# Substitutions in a nanobody against Clostridial ribonuclease HII

The nanobody covers a surface of ribonuclease HII from Clostridia made up of a largely nonpolar helix face, the loops at either end of that helix, and a few neighboring strand residues. All structures here are predicted, and every binding outcome is computed from them rather than measured.

Target sequence: MVKLNIVNMNQFLNIVNNSAGTVRLLYPDGRKEPLNHQYTLQRSLRLRHLEAKRSLRLTLEIPNPKDYMNIVLFSIGDC

Starting nanobody (VHH): DVQLQASGGGSVQAGGSLRLSCVASQNIRDFPLMGWYRQVPGSQRERVALIGPKGTRYAGSVEGRFTISRDNAKNSIYLQMNNLKPEDSAVYYCRAASEGSYWGQGTQVTVSS

Co-folded model of the target and the binder:
Amino acid sequence: MVKLNIVNMNQFLNIVNNSAGTVRLLYPDGRKEPLNHQYTLQRSLRLRHLEAKRSLRLTLEIPNPKDYMNIVLFSIGDC
Amino acid sequence: DVQLQASGGGSVQAGGSLRLSCVASQNIRDFPLMGWYRQVPGSQRERVALIGPKGTRYAGSVEGRFTISRDNAKNSIYLQMNNLKPEDSAVYYCRAASEGSYWGQGTQVTVSS
Repeated sequence: MVKLNIVNMNQFLNIVNNSAGTVRLLYPDGRKEPLNHQYTLQRSLRLRHLEAKRSLRLTLEIPNPKDYMNIVLFSIGDC
Repeated sequence: DVQLQASGGGSVQAGGSLRLSCVASQNIRDFPLMGWYRQVPGSQRERVALIGPKGTRYAGSVEGRFTISRDNAKNSIYLQMNNLKPEDSAVYYCRAASEGSYWGQGTQVTVSS
């Protein structure tokens, strides 16, 4: 699992939707939810991102190594 | 705050080798990503090699010649640079990334033909 600060939410979600494996959002209570193509969840993340002044901390499970590297590189501003 | 101390730079002739080291002041297991970047004056910093818990990634220009590694017990990452070329000349910076980024001060690598 990895904790990331998401600044560009739209681009982040696009990268997740194009990932080879399933990327999961982790909640503080231990629940995990798939994020890929989960458009209702993604819309709520966009709203939370705006409410957090466009900087939202997420905890993710990214099992696929290539997806992990792509998502982390994007998140640290290294596109 | 994480402090990074890079070392191991120097001058070598083309075809030579150098090994860079970067020591972190805190536990490196907590970083989703660490790596080496390089910069020639007047250009943007260029990604060279990355290491995370799930693998490594290299710039195409260095793949097969450079090897990144990490030693969690020493809170260090390394860059073994073999078959060095003049175009590898740059200041090399280590980076530790989490929710933000931490950079080392850089170490100069100079490769003469």

Numbering is sequential along each chain and follows no antibody scheme. At the start, binder P32 and L33 in CDR1 cover target V2, M69, V72 and L73, while CDR2 lies along the helix near target P65 and Y68. Binder Y37, R47 and R95 gather around target D78, and binder E99 pairs with target R57. Each mutant is built on, and compared with, the best design so far, called the parent.

## L50→N + R57→S

Variant L50→N + R57→S is annotated as affinity-enhancing in the prediction. In CDR2, N50 keeps the contact that leucine makes with target L73. Binder R57 rests on target M69 and L73 and hydrogen-bonds to N70, whereas serine only grazes the helix. Elsewhere, binder L33 gains target I76, and binder Y37 moves from D78 to the G77 backbone and C79.

Shortening the arginine may let the binder settle differently, but neither substitution is tested alone. Both are carried forward.

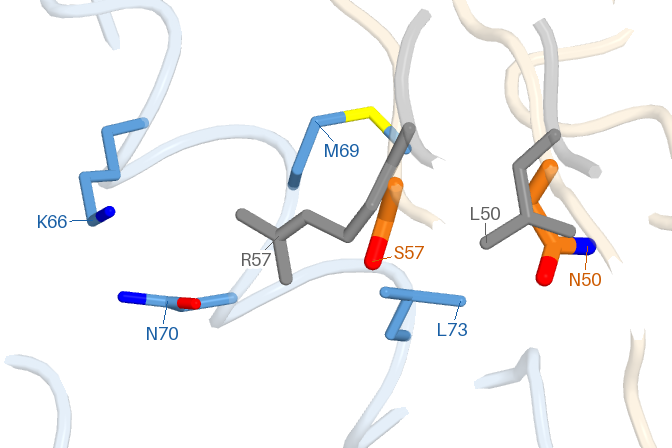
Binder R57→S and L50→N beside target K66, M69, N70 and L73, with old side chains gray, new ones orange and target residues blue. Throughout, dashed lines are the polar contacts of just the one model drawn; the discussion ignores those that don't recur across predictions.

## R95→Y

The predicted binding call for R95→Y is a large loss. In the parent, this CDR3 arginine hydrogen-bonds to the backbone of target I76, G77 and D78. Tyrosine leans on I76 but makes none of those bonds, and binder Y37 loses G77 and C79. Backbone carbonyls exposed at a helix end suit a positive hydrogen-bond donor, which probably explains why an aromatic ring is a poor replacement.

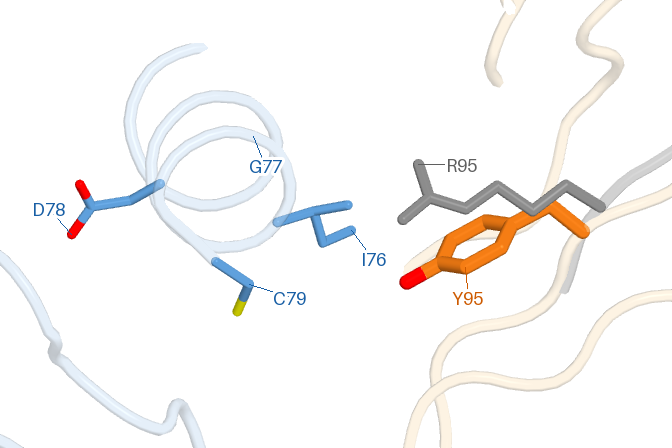
Binder R95→Y with target I76, G77, D78 and C79.

## R95→T

Consider R95→T. Relative to the parent, predicted affinity is sharply lowered. The mutant cannot be placed reliably on the target, so no new contacts can be described. Threonine can donate a hydrogen bond, but it is uncharged and probably too short to reach the backbone that arginine engages.

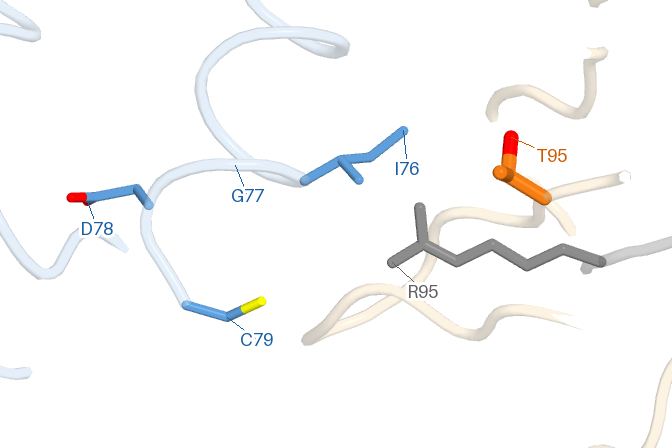
Binder R95→T near target I76, G77, D78 and C79.

## G52→L + R95→Q

Computed annotation for G52→L + R95→Q: strongly affinity-reducing. No dependable binding geometry emerges. Leucine adds bulk in CDR2 where glycine only skims target Y68 and M69, and glutamine lacks the charge and reach of R95. Either could be responsible, although the result agrees with the other replacements of that arginine.

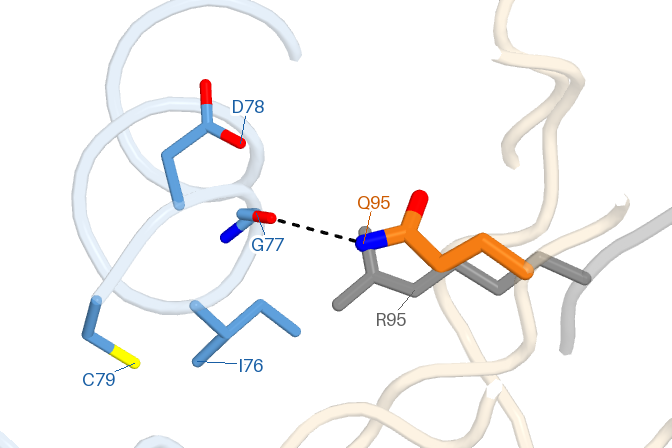
Binder R95→Q near target I76, G77, D78 and C79.

## R95→I

The R95→I form of the binder is predicted to grip the target less tightly. Isoleucine cannot make the arginine's backbone bonds and only brushes target I76. The binder shifts: its Y37 and W103 leave C79, while its R47 meets L73 and its K54 gains P63 and Y68. These new contacts may explain why this loss is milder than the others at position 95. The parent keeps arginine.

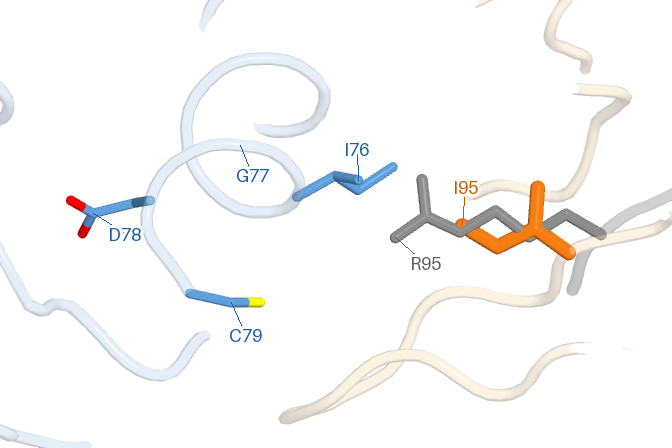
Binder R95→I with target I76, G77, D78 and C79.

## P53→G

Predicted binding with P53→G improves. The CDR2 proline sits against target Y68, whereas glycine hydrogen-bonds to that tyrosine through its own backbone. Next door, binder K54 gains contact with Y68 and a bond to the P63 backbone, although binder R95 loses its bond to I76. Removing the proline ring frees a backbone NH and adds flexibility, plausibly letting the loop fit more closely. G53 joins the parent.

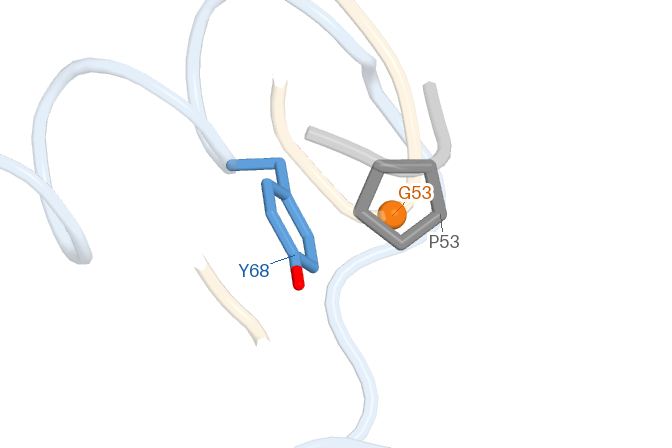
Binder P53→G beside target Y68.

## G53→P + K54→G

Variant G53→P + K54→G is annotated as strongly affinity-lowering in the model. Proline again trades the hydrogen bond to target Y68 for simple contact. K54 lies across target P65 and Y68 and bonds to the I62 and P63 backbone, but glycine retains only a faint touch on P65. Undoing P53→G should cost something by itself, and the size of the drop suggests that the lysine matters too.

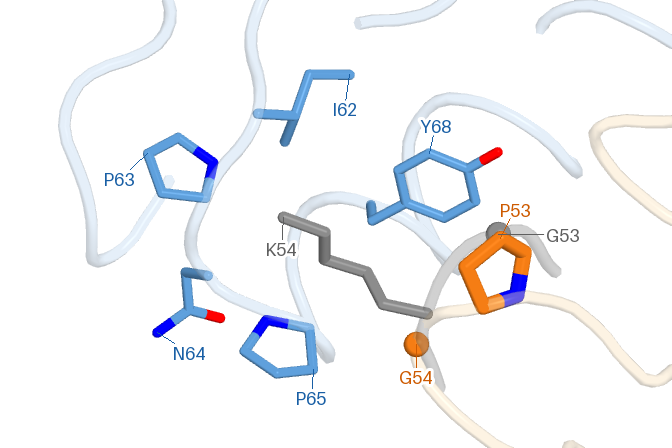
Binder K54→G and G53→P with target I62, P63, N64, P65 and Y68.

## T56→D

The computed binding call for T56→D is essentially no change. Threonine and aspartate alike make only marginal contact with target M69, so this CDR2 position appears peripheral enough to accept a negative charge. Binder Y37 and R95 exchange some contacts along target I76 to D78 without evident benefit. The parent retains T56.

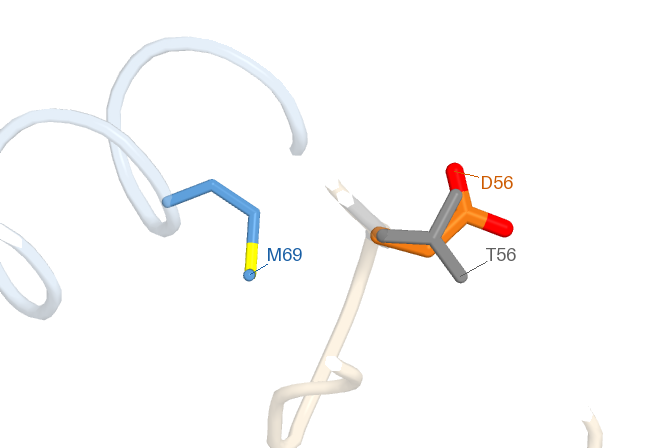
Binder T56→D near target M69.

## G55→R + S98→K

Consider G55→R + S98→K. Against the parent, modelled affinity is greatly lowered. R55 lies on target P65 and Y68, where glycine hardly meets the helix, but binder G53 loses its bond to Y68 and binder N50 leaves L73. In CDR3, K98 stays as loosely associated with target I76 as serine is. The arginine may disturb the CDR2 turn, though its effect cannot be separated from the lysine's.

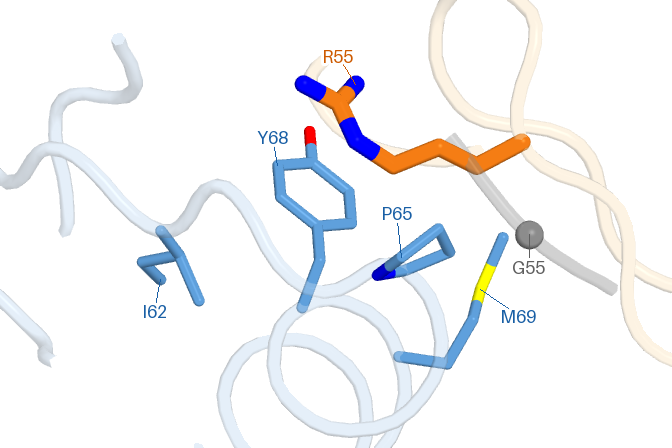
Binder G55→R with target I62, P65, Y68 and M69.

## P32→S + L33→S

Annotation for P32→S + L33→S: predicted to be strongly affinity-reducing. The complex has no trustworthy pose. In the parent, P32 contacts target V2 and I76 and bonds through its backbone to Y68, while L33 covers V72, L73 and I76. Small polar serines would leave this hydrophobic patch poorly covered, though the share owed to each is unknown.

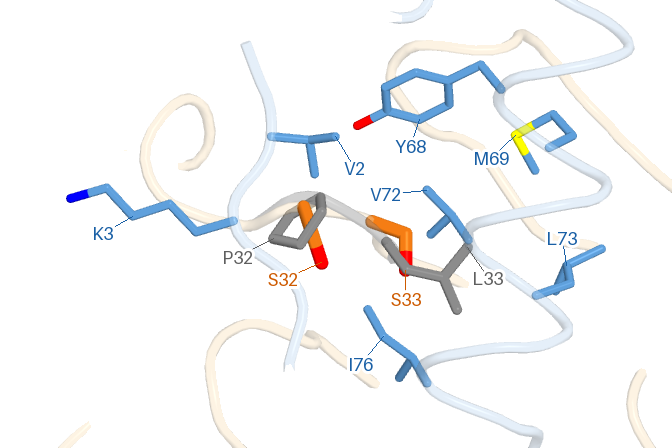
Binder L33→S and P32→S, laid onto the parent's pose, with target V2, K3, Y68, M69, V72, L73 and I76.

## S57→K + E99→F

The S57→K + E99→F form is expected to grip the target far less tightly. Its placement is too uncertain to read contacts from. Binder E99 in CDR3 touches target N5 and forms a salt bridge with target R57, which phenylalanine cannot do. Lysine also returns a long cation to binder position 57, close to target M69 and L73. Either substitution, or both, could account for the loss.

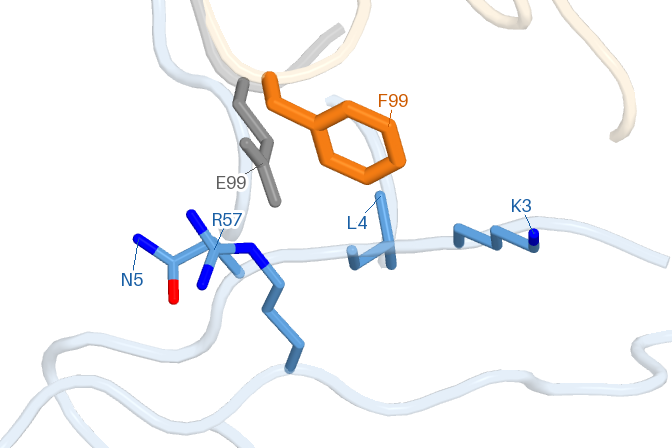
Binder E99→F, laid onto the parent's pose, with target K3, L4, N5 and R57.

## I51→T + G55→N

Modelled binding with I51→T + G55→N worsens considerably. Position 51 remains at the fringe of target M69, while N55 makes new contact with P65, K66 and M69. However, binder G53 loses its bond to Y68, and binder K54 loses its bonds to I62 and P63. As with the earlier arginine, a side chain at 55 accompanies a disrupted turn. Glycine may be needed for the loop's shape, but T51 could also contribute.

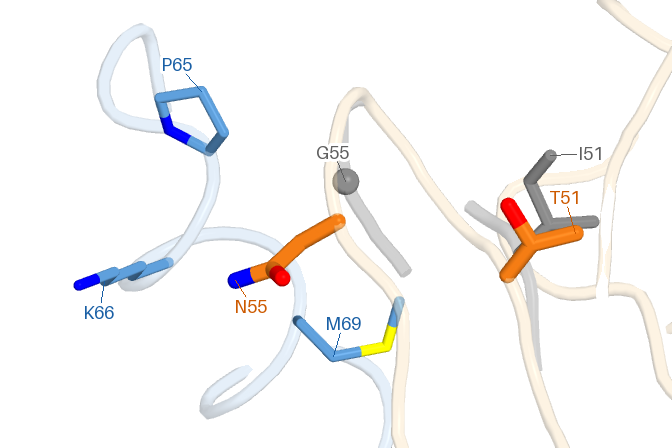
Binder G55→N and I51→T with target P65, K66 and M69.

## P32→R

Variant P32→R is annotated as markedly affinity-lowering by prediction. No credible pose remains. Proline is compact and rigid, fitting against target V2 and I76 with its backbone bonded to Y68. A long, charged side chain probably suits this nonpolar spot badly and may also loosen CDR1.

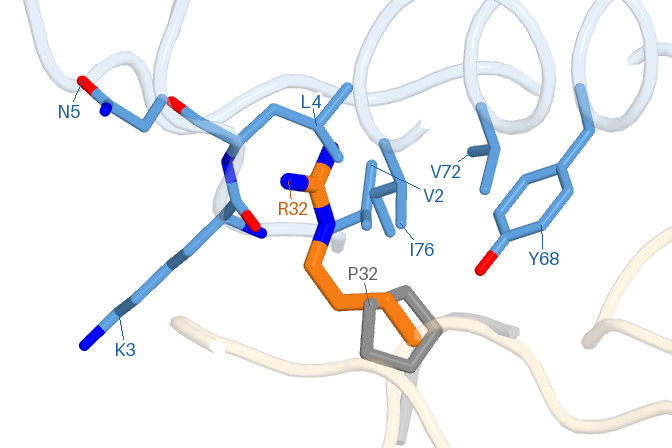
Binder P32→R, laid onto the parent's pose, with target V2, K3, L4, N5, Y68, V72 and I76.

## S101→R

The predicted call for S101→R is a gain in binding. This CDR3 serine has no consistent partner, whereas arginine reaches target I76, presumably using the nonpolar stretch of its side chain. Binder A97 also closes on I76, binder R95 switches a backbone bond from G77 to I76, and binder Y37 bonds to the G77 backbone. Fuller coverage of the helix end is a plausible explanation. R101 is carried forward.

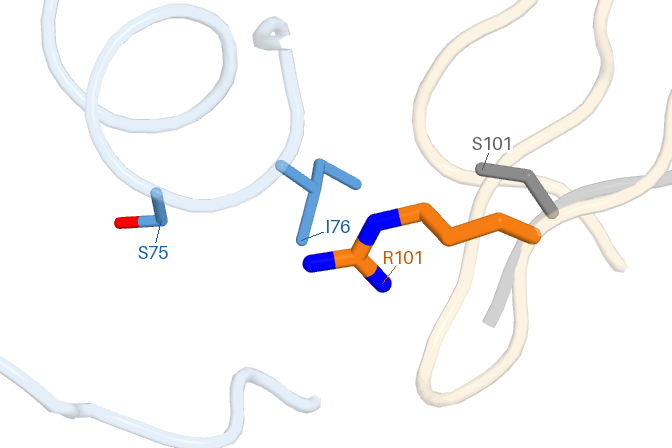
Binder S101→R beside target S75 and I76.

## L33→F

Consider L33→F. Compared with the parent, computed affinity is much lower. The mutant finds no convincing position on the target. Leucine nestles among target M69, V72, L73 and I76, and phenylalanine is also hydrophobic but larger and flat. Shape therefore seems to matter here as well as nonpolar character.

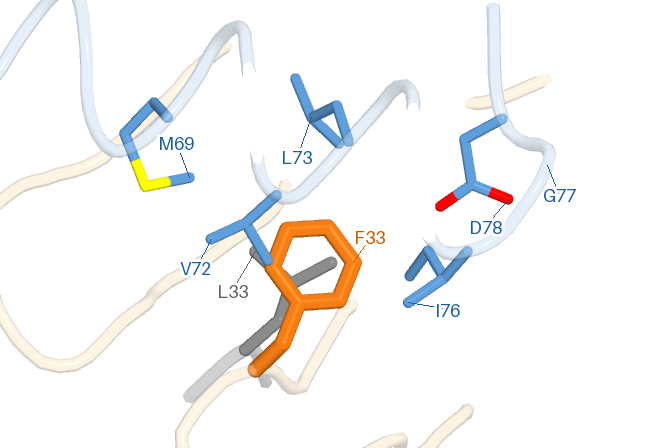
Binder L33→F with target M69, V72, L73, I76, G77 and D78.

## K54→Y

Modelled annotation for K54→Y: strongly affinity-reducing. Tyrosine preserves contact with target P65 and Y68 but lacks the lysine's hydrogen bond to the I62 backbone. Binder G53 also loses its bond to Y68, and binder P32 leaves I76. Together with the glycine mutant, this suggests that the position needs both a nonpolar stem and a well-placed donor at its tip.

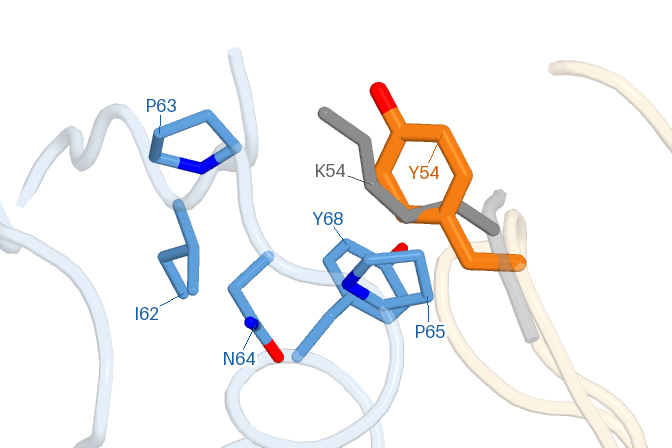
Binder K54→Y with target I62, P63, N64, P65 and Y68.

## R101→K

The R101→K form is predicted to grip the target about as tightly as the parent. Lysine gives up the contact with target I76 and forms a salt bridge with D78 instead. The two interactions appear to be of similar value, so either long, basic side chain can serve. R101 stays.

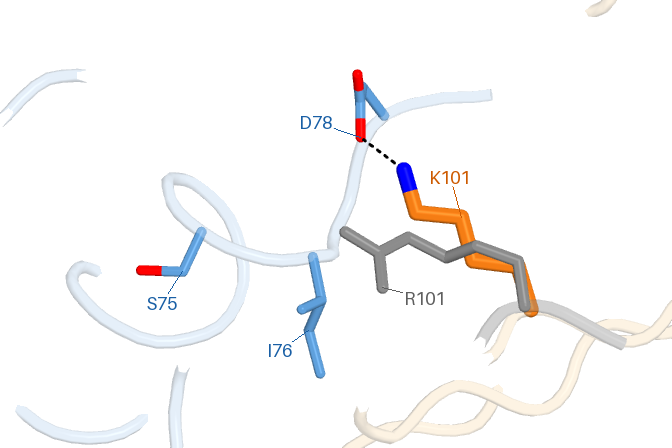
Binder R101→K with target S75, I76 and D78.

## A97→P + S98→A

Predicted binding with A97→P + S98→A worsens sharply. A97 rests against target I76, but proline makes no lasting contact, and position 98 remains marginal. Binder P32 and L33 also lose I76, with P32 moving from V2 to L4. Proline may reshape CDR3 and unsettle the neighboring CDR1, though neither substitution is tested alone.

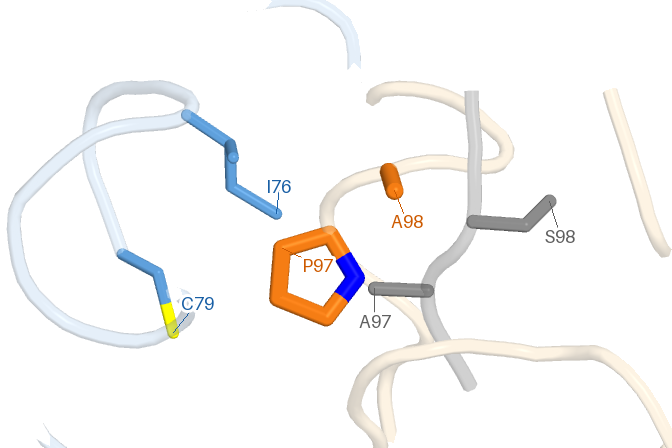
Binder A97→P and S98→A with target I76 and C79.

## The resulting design

The best design overall carries L50→N + P53→G + R57→S + S101→R. It is predicted to bind far better than the starting nanobody, and its interface is modelled with confidence.

Final sequence: DVQLQASGGGSVQAGGSLRLSCVASQNIRDFPLMGWYRQVPGSQRERVANIGGKGTSYAGSVEGRFTISRDNAKNSIYLQMNNLKPEDSAVYYCRAASEGRYWGQGTQVTVSS

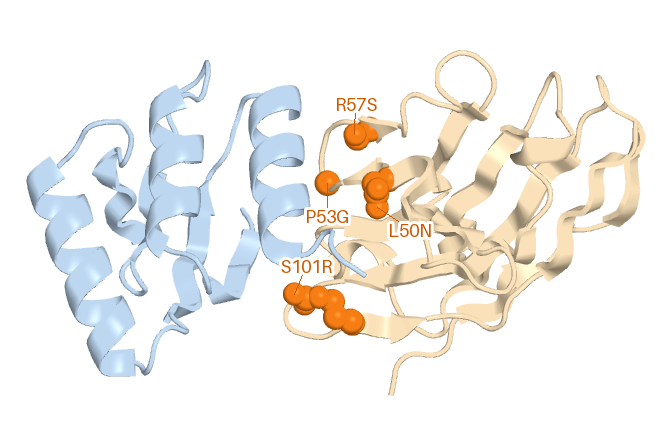
The whole final complex, with the target pale blue, the binder pale orange and side chains that differ from the start as orange spheres.

## What this target wants from a binder

The predictions favor a compact hydrophobic center with hydrogen bonds to the target backbone at both ends of the helix. In the center, binder P32 and L33 cover target V2, M69, V72, L73 and I76. Arginine at 32, phenylalanine at 33 and serines at both positions all fare badly.

At one end, the models favor binder R95 bonding to the backbone around target I76 to D78, and no tested replacement matches it. Binder Y37 and W103 flank C79, a small A97 meets I76, and a long, basic residue at 101 reaches I76 or D78. At the other end, they favor glycine at binder 53, bonded to target Y68, and lysine at 54, crossing P65 and Y68 to reach the I62 backbone.

Evidence from paired substitutions is less certain, but supports keeping binder N50 with S57, G55, and the salt bridge from binder E99 to target R57, and avoiding proline at 97. Binder position 56 tolerates aspartate. Above all, avoid adding side-chain contact at the expense of the backbone hydrogen bonds, a trade that repeatedly accompanies weaker predicted binding.